Interviewer: The target is a DUF4174 domain-containing protein from Ferruginibacter sp.

Target sequence: MNQMIFFSTMIVCLSGIVSSDTDKRQLLLFTQNKDTGLAEKQLAIWTEAQAEMQERDLTITVIAGNELLYKKYKVDSQTDFTVILLGKDGIEKLRTQNLLTANKLFALIDAMPMRRQEMRKKEKNQ

Starting binder sequence: DREIRKKLPLLALIAQIAVRPTFPLSDEFRLRMFKRFAELAKEIKKMGDKKAIKITKEIAKEALKLAEKNLGKELFKKAKKILEKALKELQ

In silico complex, binder last:
């Protein structure tokens, strides 16, 4: 049995960062090599809410020490911590340098038109 | 135990971050994730939950296999030392 996958299912491969992946919402976590404290706290928040994250098709990619991606997403290399949410359309929906609580993340996603449509579709299929 | 239900998913996620070759991470960051894995494994061992310890050992073995397959030679040498030490301490 692959226990790693059983206990954490939110990770997507790097290729998902290259836009046009329309079945997943992407959380990009930019962190420093030296101090991973905020990144670890953020990951703990998200793993605690893993079921709700999965229900919203959320995936996580961690980025550290990659100048091209820092430039591509215009992330300040001097900032210790940045979280970016990309919608299923690949468009940036949120950017913050502060811890992103599960409640705030879900409230933002649940207000999106595509998410509201998904929720209506799930209600009809019940 | 609530602490076990929190620590195992986080430990599994950290292991996946450390060994996934497609994540855009420096070797330095990956080593910190392996070290953090070992710290969490030690915390789980101290809690004395035999089932959680067994699962942690299995994740460490999976991480060792993936590190050998996916990571560069020098990084794997360092990760192997960390993971094998963690496995011995989980015995």
């Amino acid at each position: 049995m692959n226990q790693m996958i059983f206990f954490s299912t939110m990770i997507v491969c790097l290729s998902g960062i290259v836009s046009s992946d329309t079945d997943k919402r992407q959380l990009l976590l930019f962190t420093q090599n030296k101090d991973t404290g905020l990144a670890e706290k953020q990951l703990a928040i998200w793993t605690e809410a893993q079921a709700e994250m999965q229900e919203r098709d959320l995936t996580i990619t961690v980025i550290a020490g990659n100048e091209l991606l820092y430039k591509k997403y215009k992330v300040d290399s001097q900032t210790d911590f940045t979280v970016i949410l990309l919608g299923k359309d690949g468009i940036e929906k949120l950017r913050t340098q502060n811890l992103l609580t599960a409640n705030k993340l879900f409230a933002l996603i649940d207000a999106m038109p595509m998410r509201r449509q998904e929720m209506r579709k799930k209600e009809k299929n019940q | 135990d609530r602490e076990i239900r929190k620590k195992l998913p986080l430990l599994a996620l950290i292991a996946q971050i450390a060994v996934r070759p497609t994540f855009p991470l420096s070797d330095e960051f990956r080593l910190r994730m392996f070290k953090r894995f070992a710290e969490l494994a030690k915390e789980i061992k101290k809690m004395g939950d035999k089932k959680a310890i067994k699962i942690t050992k299995e994740i460490a073995k999976e991480a060792l296999k993936l590190a050998e397959k996916n990571l560069g030679k020098e990084l794997f040498k360092k990760a192997k030392k960390i993971l094998e030490k963690a496995l011995k301490e989980l015995q």

Designer: All structures and binding changes here are computed by a model, and none is measured.

Interviewer: I'm deciding whether to order the Arg32Tyr mutant of this binder. Does it bind better or worse than the starting template?

Designer: Much worse, by prediction. Arg32, in the binder's second helix, lies against target Asn33, Lys34 and Thr36 and hydrogen-bonds to the backbone there. With tyrosine, the model can't place the binder reliably, so this template may depend on arginine's long, flexible hydrogen-bond donor.

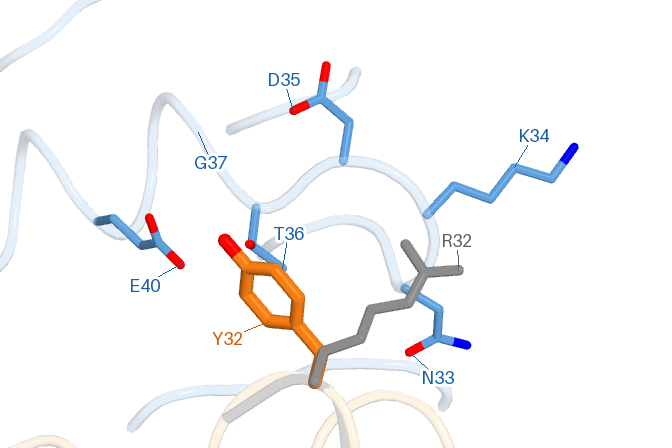
Arg32Tyr laid onto the template's pose, with the old side chain gray, the new one orange, and target residues including Asn33, Lys34 and Thr36 blue. Only one of the repeated predictions is pictured each time, with dashes for its possible hydrogen bonds; the text counts only contacts that most of the models share.

Interviewer: With Ala12His, Pro24Ile and Arg32Lys together, does the binder hold on as well?

Designer: No, it's predicted to hold on less well. In the template, first-helix Ala12 touches target Met4 and Phe7. Loop residue Pro24 rests on target Ile63, Asn66 and Leu69 and shares a backbone hydrogen bond with Ala64. The mutant's placement is uncertain, and I can't separate the three mutations.

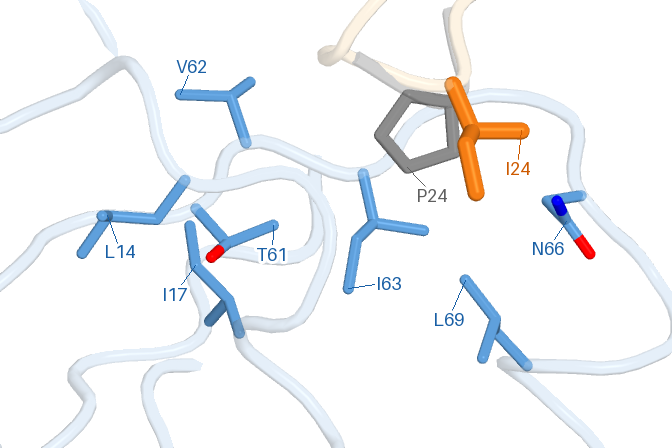
Pro24Ile with target Thr61, Val62, Ile63, Asn66 and Leu69.

Interviewer: Is Phe23Gln predicted to be the better binder?

Designer: Yes, it's predicted better and becomes the template. The loop's phenylalanine lies against target Ile11 and Thr61, whereas glutamine hydrogen-bonds to the backbone of Val62, in a target strand. Binder Pro24 also gains contact with Val62, while the first helix loses some with target Met4 and Phe7. An amide probably suits the strand's exposed backbone better than a ring does.

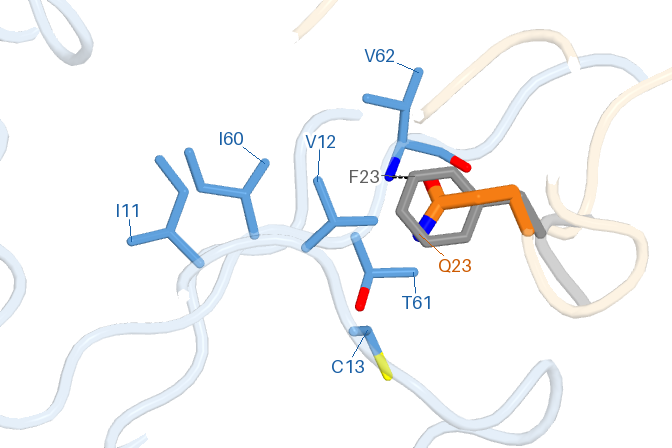
Phe23Gln with target Ile11, Ile60, Thr61 and Val62.

Interviewer: Would Ile17Val bind better or worse than that template?

Designer: Neither, it's predicted to be about the same. In the first helix, Ile17 reaches target Leu43 and Val62. The shorter valine meets target Leu14 instead, and binder Glu28 gains a hydrogen bond to target Asn33, which may compensate. The template keeps isoleucine.

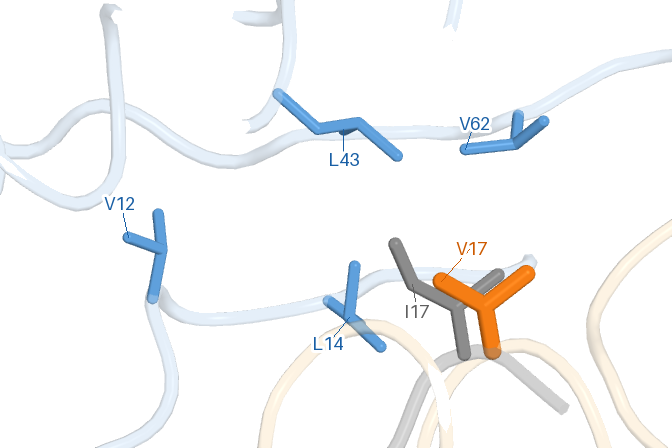
Ile17Val with target Leu14, Leu43 and Val62.

Interviewer: Does the grip hold with Gln23Arg, Phe29Tyr and Arg32Glu?

Designer: No, the predicted grip is far weaker, with no dependable placement. These mutations replace the glutamine bonded to target Val62, alter the second-helix ring lying over target Thr31, Val62 and Ala64, and reverse the charge beside target Lys34. Any of them could contribute.

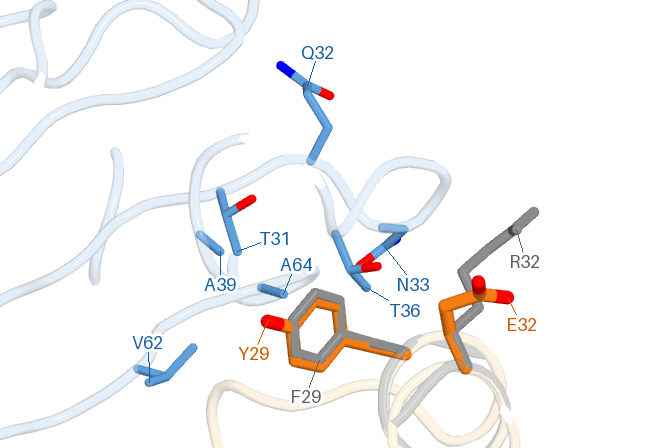
Phe29Tyr and Arg32Glu laid onto the template's pose, with target Thr31, Asn33, Thr36, Val62 and Ala64.

Interviewer: Is Leu10Ile predicted to come out ahead?

Designer: No, it's predicted far behind. Leu10, in the binder's first helix, fits against Glu40, Leu43 and Ala44 on a target helix. Isoleucine is equally large but branches closer to the backbone, which may spoil that fit. The model finds no convincing arrangement for it.

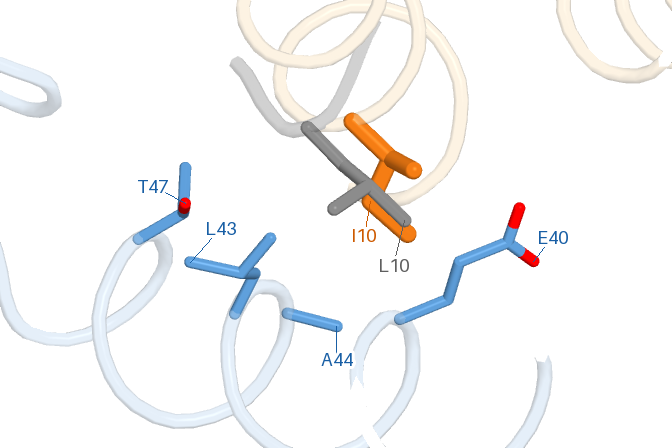
Leu10Ile with target Glu40, Leu43, Ala44 and Thr47.

Interviewer: If I order Phe29Leu, should I expect better or worse binding?

Designer: Worse, with a large predicted drop. The binder's Phe29 spreads across target Thr31, Asn33, Thr36, Val62 and Ala64. Leucine stays hydrophobic but lacks the broad, flat face that this patch seems to need, and the docking becomes uncertain.

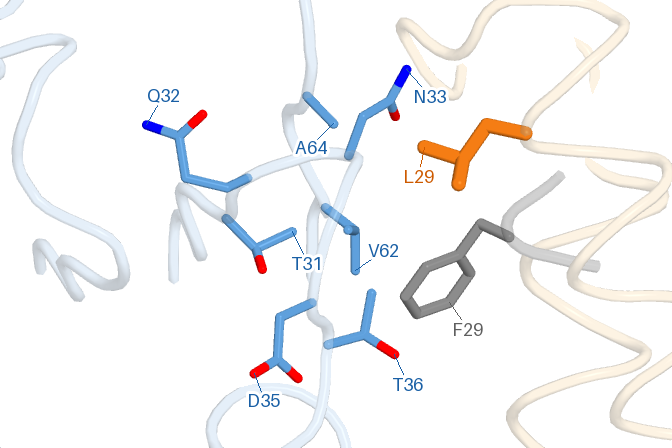
Phe29Leu with target Thr31, Asn33, Thr36, Val62 and Ala64.

Interviewer: Does Ala12Pro hold the target as well as before?

Designer: No, far less well in the prediction, which gives no trustworthy complex. Ala12 only grazes target Met4 and Ser8, so lost contact explains little. Proline lacks the backbone hydrogen a helix needs, and may distort the one carrying binder Leu10 and Leu13.

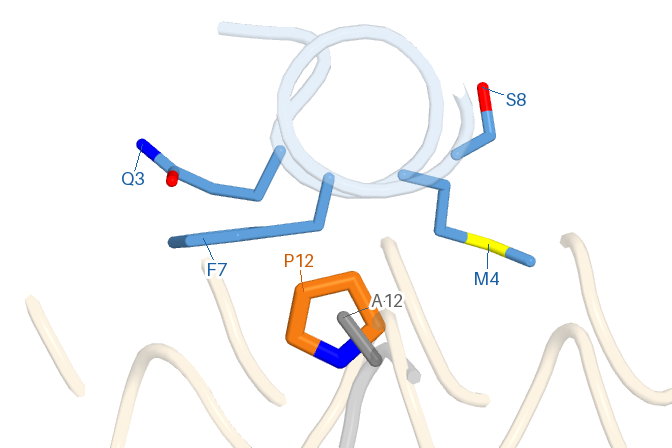
Ala12Pro with target Met4, Phe7 and Ser8.

Interviewer: Is Arg36His the better binder in the model?

Designer: No, it's predicted worse. Arg36, in the second helix, forms a salt bridge with target Glu40. Histidine, shorter and mostly uncharged, still touches Glu40 but loses the bridge. Binder Arg32 pairs with Glu40 instead, and the helix loses contact with target Thr36. The substitute bridge apparently doesn't make up the loss.

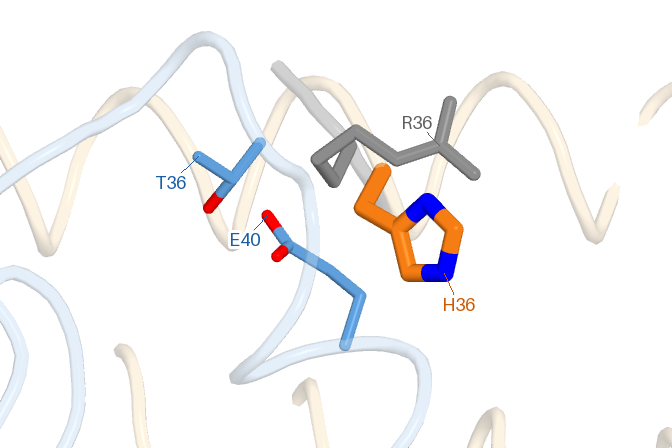
Arg36His with target Thr36 and Glu40.

Interviewer: What about Leu10Ala, Pro24Asn and Arg32Gln together, better or worse?

Designer: Much worse, by prediction, and the binder has no clear position. Alanine removes most of the side chain facing target Leu43, asparagine replaces the rigid ring lying along target Thr61 to Ile63, and glutamine removes the charge at binder position 32. Their individual effects can't be separated.

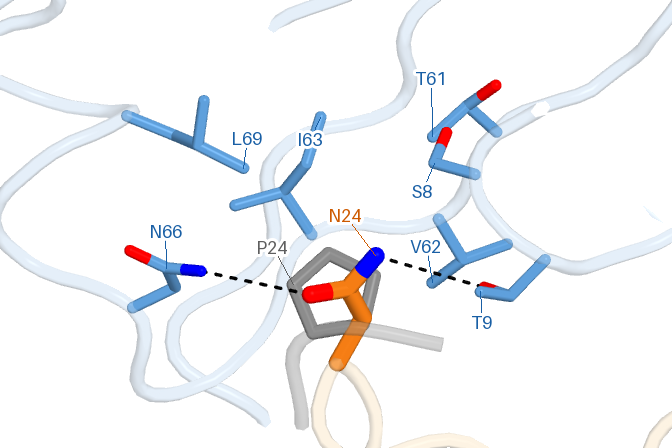
Pro24Asn with target Thr61, Val62, Ile63, Asn66 and Leu69.

Interviewer: Does Arg32Tyr hold on as well when the template carries Gln23?

Designer: Yes, and it's predicted to hold far better, so this is the new template. Tyrosine gives up arginine's hydrogen bonds to the backbone of target Asn33 and Lys34 and only brushes Gly37, while the second helix loses contact with target Thr36. Those contacts don't explain the gain. The same mutation fares badly alongside Phe23, so its effect depends on the background, perhaps because Gln23 anchors the loop.

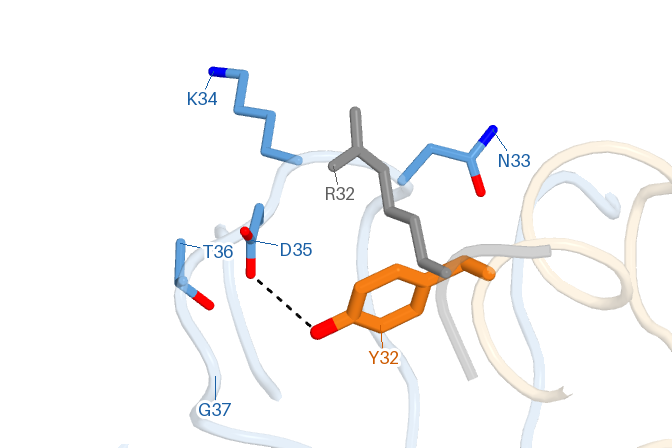
Arg32Tyr with target Asn33, Lys34, Thr36 and Gly37.

Interviewer: And is Leu10Ile predicted to be the better binder on this template?

Designer: No, it's again predicted far worse. Isoleucine keeps contact with target Ala44 but loses Glu40 and Leu43. The binder shifts, gaining some contacts but pulling its Lys6 off target Glu48, Ile17 off Leu43, and Phe29 off Val62. Leucine's shape seems to help seat the whole binder.

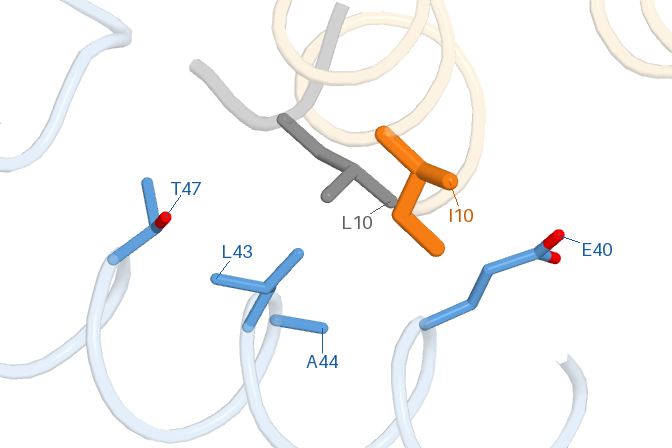
Leu10Ile with target Glu40, Leu43, Ala44 and Thr47.

Interviewer: I'm considering Arg20Ile. Does binding go up or down?

Designer: It drops sharply in the prediction, leaving the arrangement in doubt. Arg20, in the binder's loop, just skims target Leu14, so its contacts don't account for that. A branched, hydrophobic residue might disturb the loop's shape.

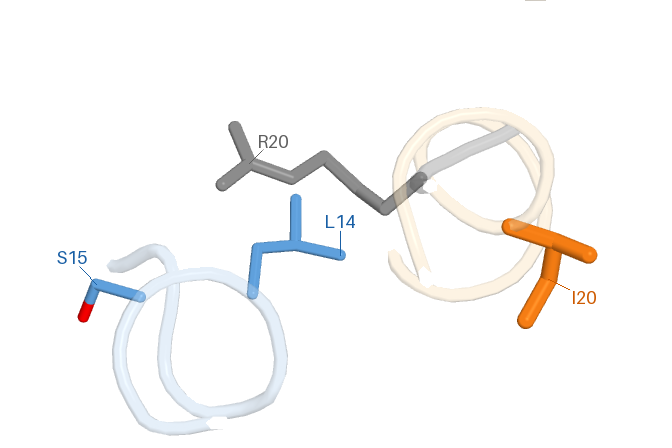
Arg20Ile laid onto the template's pose, with target Leu14 and Ser15.

Interviewer: Does Leu25Val keep its hold?

Designer: Yes, it's predicted to hold about as well. This loop residue stays against target Val62 and trades Ile63 for Ala64, while binder Leu10 loses contact with target Glu40. Either hydrophobic side chain seems able to cover the strand. The template keeps leucine.

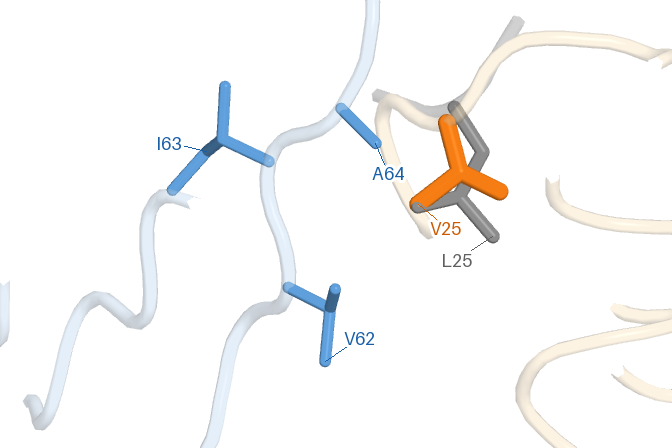
Leu25Val with target Val62, Ile63 and Ala64.

Interviewer: Is the mutant with Arg20Asn, Thr22Ser and Gln23Met predicted to bind better?

Designer: No, it's predicted far worse, and it docks differently. Within the loop, Asn20 still skims target Leu14, and Ser22 grazes target Ala64 where threonine touches the target's Ile17. Met23 contacts target Val62 but can't make glutamine's hydrogen bond. That loss is a plausible cause, though it isn't isolated here.

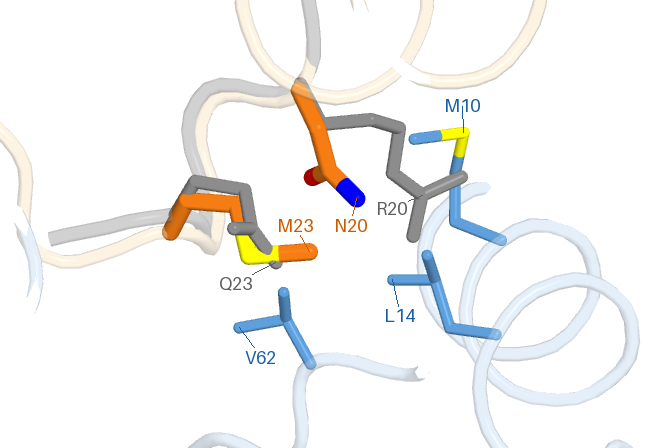
Gln23Met and Arg20Asn, with the old binder laid onto the new pose, beside target Met10, Leu14 and Val62.

Interviewer: Would Ile17Trp bind better or worse?

Designer: The model predicts much worse binding and can't settle on a placement. The binder's Ile17 nestles against target Leu43 and Val62. Since the smaller valine is tolerated, tryptophan is probably too bulky for the space.

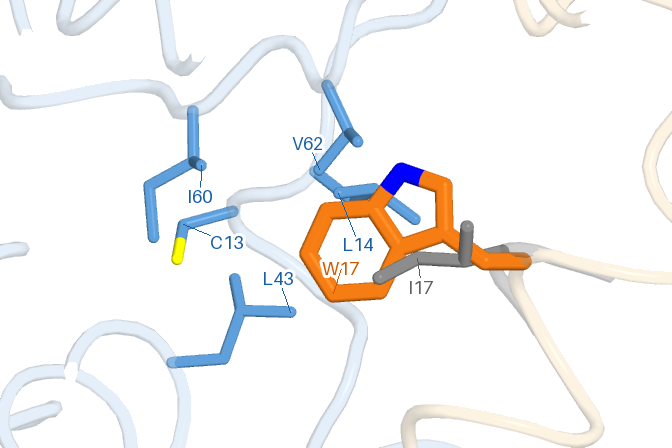
Ile17Trp with target Leu14, Leu43, Ile60 and Val62.

Interviewer: With Pro9Ala, Phe29Tyr and Leu40Ile, does it hold on as well?

Designer: Yes, and it's predicted to hold even better, so all three enter the template. Tyr29 stays against target Thr31 and Ala64, trades Val62 for Lys34, and adds a hydrogen bond to Thr31. Binder positions 9 and 40, in the first and second helices, only graze target Thr47 and Glu40 respectively, before and after. Binder Lys6 gains a salt bridge to target Glu48, and Leu25 loses Ile63.

The new hydroxyl is an appealing explanation, but no mutant isolates it, and Phe29Tyr also appears in the poorly scoring combination with Gln23Arg and Arg32Glu.

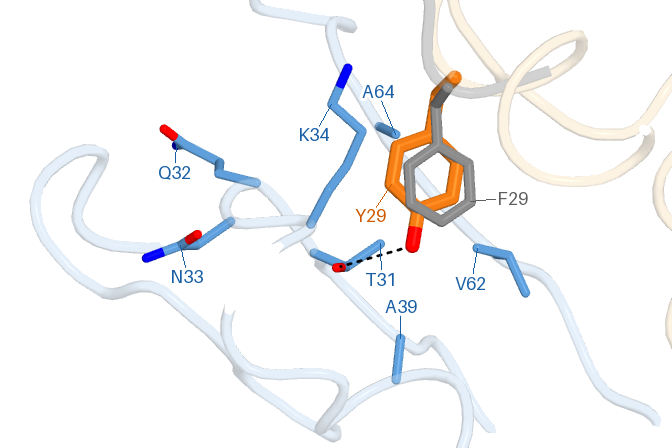
Phe29Tyr with target Thr31, Lys34, Val62 and Ala64.

Interviewer: Do Ala12Lys, Arg20Lys and Ile55Met make a better predicted binder?

Designer: No, a far worse one in the model. None of these positions contacts the target consistently in the template, and afterward only Lys12 brushes it, at Met4 and Phe6. Yet the binder shifts, and its Gln23 loses the hydrogen bonds to the backbone of target Ile60 and Val62. That may explain the drop, but I can't assign it to one mutation.

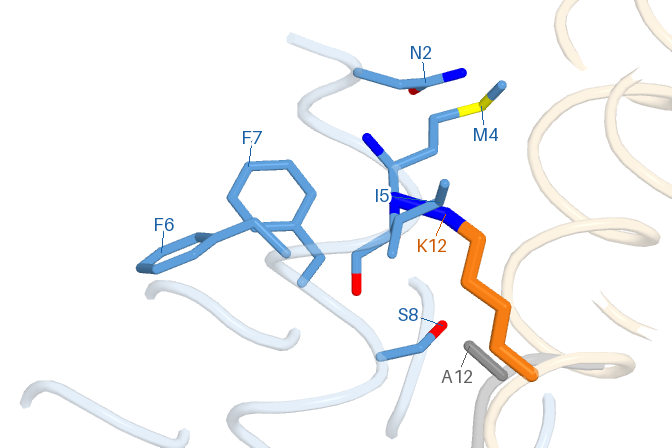
Ala12Lys with target Met4, Phe6 and Phe7.

Interviewer: Would Ile55Val alone bind better or worse?

Designer: Neither, it's predicted comparable. Position 55, in the binder's third helix, has no lasting target contact with either side chain, so the trim probably goes unnoticed at the interface. The template keeps isoleucine.

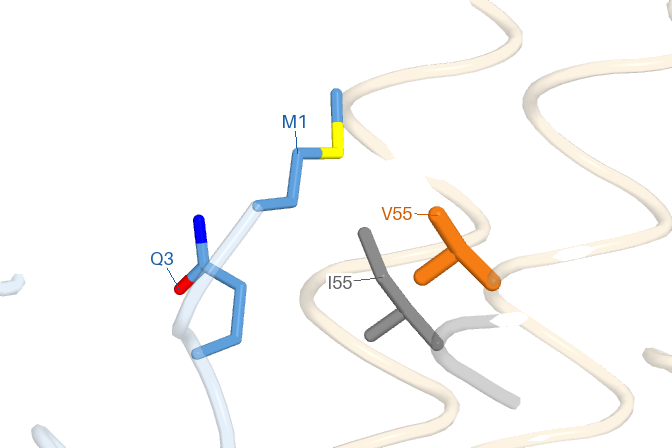
Ile55Val with target Met1 and Gln3.

Interviewer: Which design is best overall?

Designer: The one carrying Pro9Ala, Phe23Gln, Phe29Tyr, Arg32Tyr and Leu40Ile. It's predicted to bind far better than the start, and the model is confident about its interface.

Its sequence is: DREIRKKLALLALIAQIAVRPTQPLSDEYRLYMFKRFAEIAKEIKKMGDKKAIKITKEIAKEALKLAEKNLGKELFKKAKKILEKALKELQ

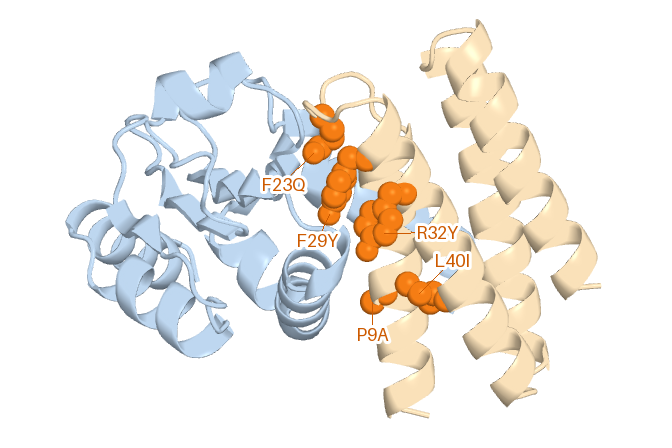
The final complex, with the target pale blue, the binder pale orange, and side chains that differ from the start as orange spheres.

Interviewer: So what does this target want from a binder?

Designer: The predictions favor hydrophobic side chains of the proper shape against the target helix around Leu43. That means leucine at binder position 10, supported by Leu13, and isoleucine or valine at 17. Positive charges flank them, with binder Arg2 and Lys6 pairing with target Glu48, and Arg36 with Glu40.

Along the target strand from Ile60 to Ala64, they favor a loop that bonds to the backbone, through the side chain of binder Gln23 and the backbones of Pro24 and Ser26, with leucine or valine at 25. They also favor an aromatic ring at binder position 29, over target Thr31 and Ala64. Tyrosine at 32 is favored in the Gln23 background, and in the final model it hydrogen-bonds to the backbone of target Lys34, whose side chain pairs with binder Glu28.

In the binder, the predictions argue against isoleucine at 10 or 20, proline at 12, tryptophan at 17, leucine at 29, histidine at 36, and combinations that cost Gln23 its hold on the strand.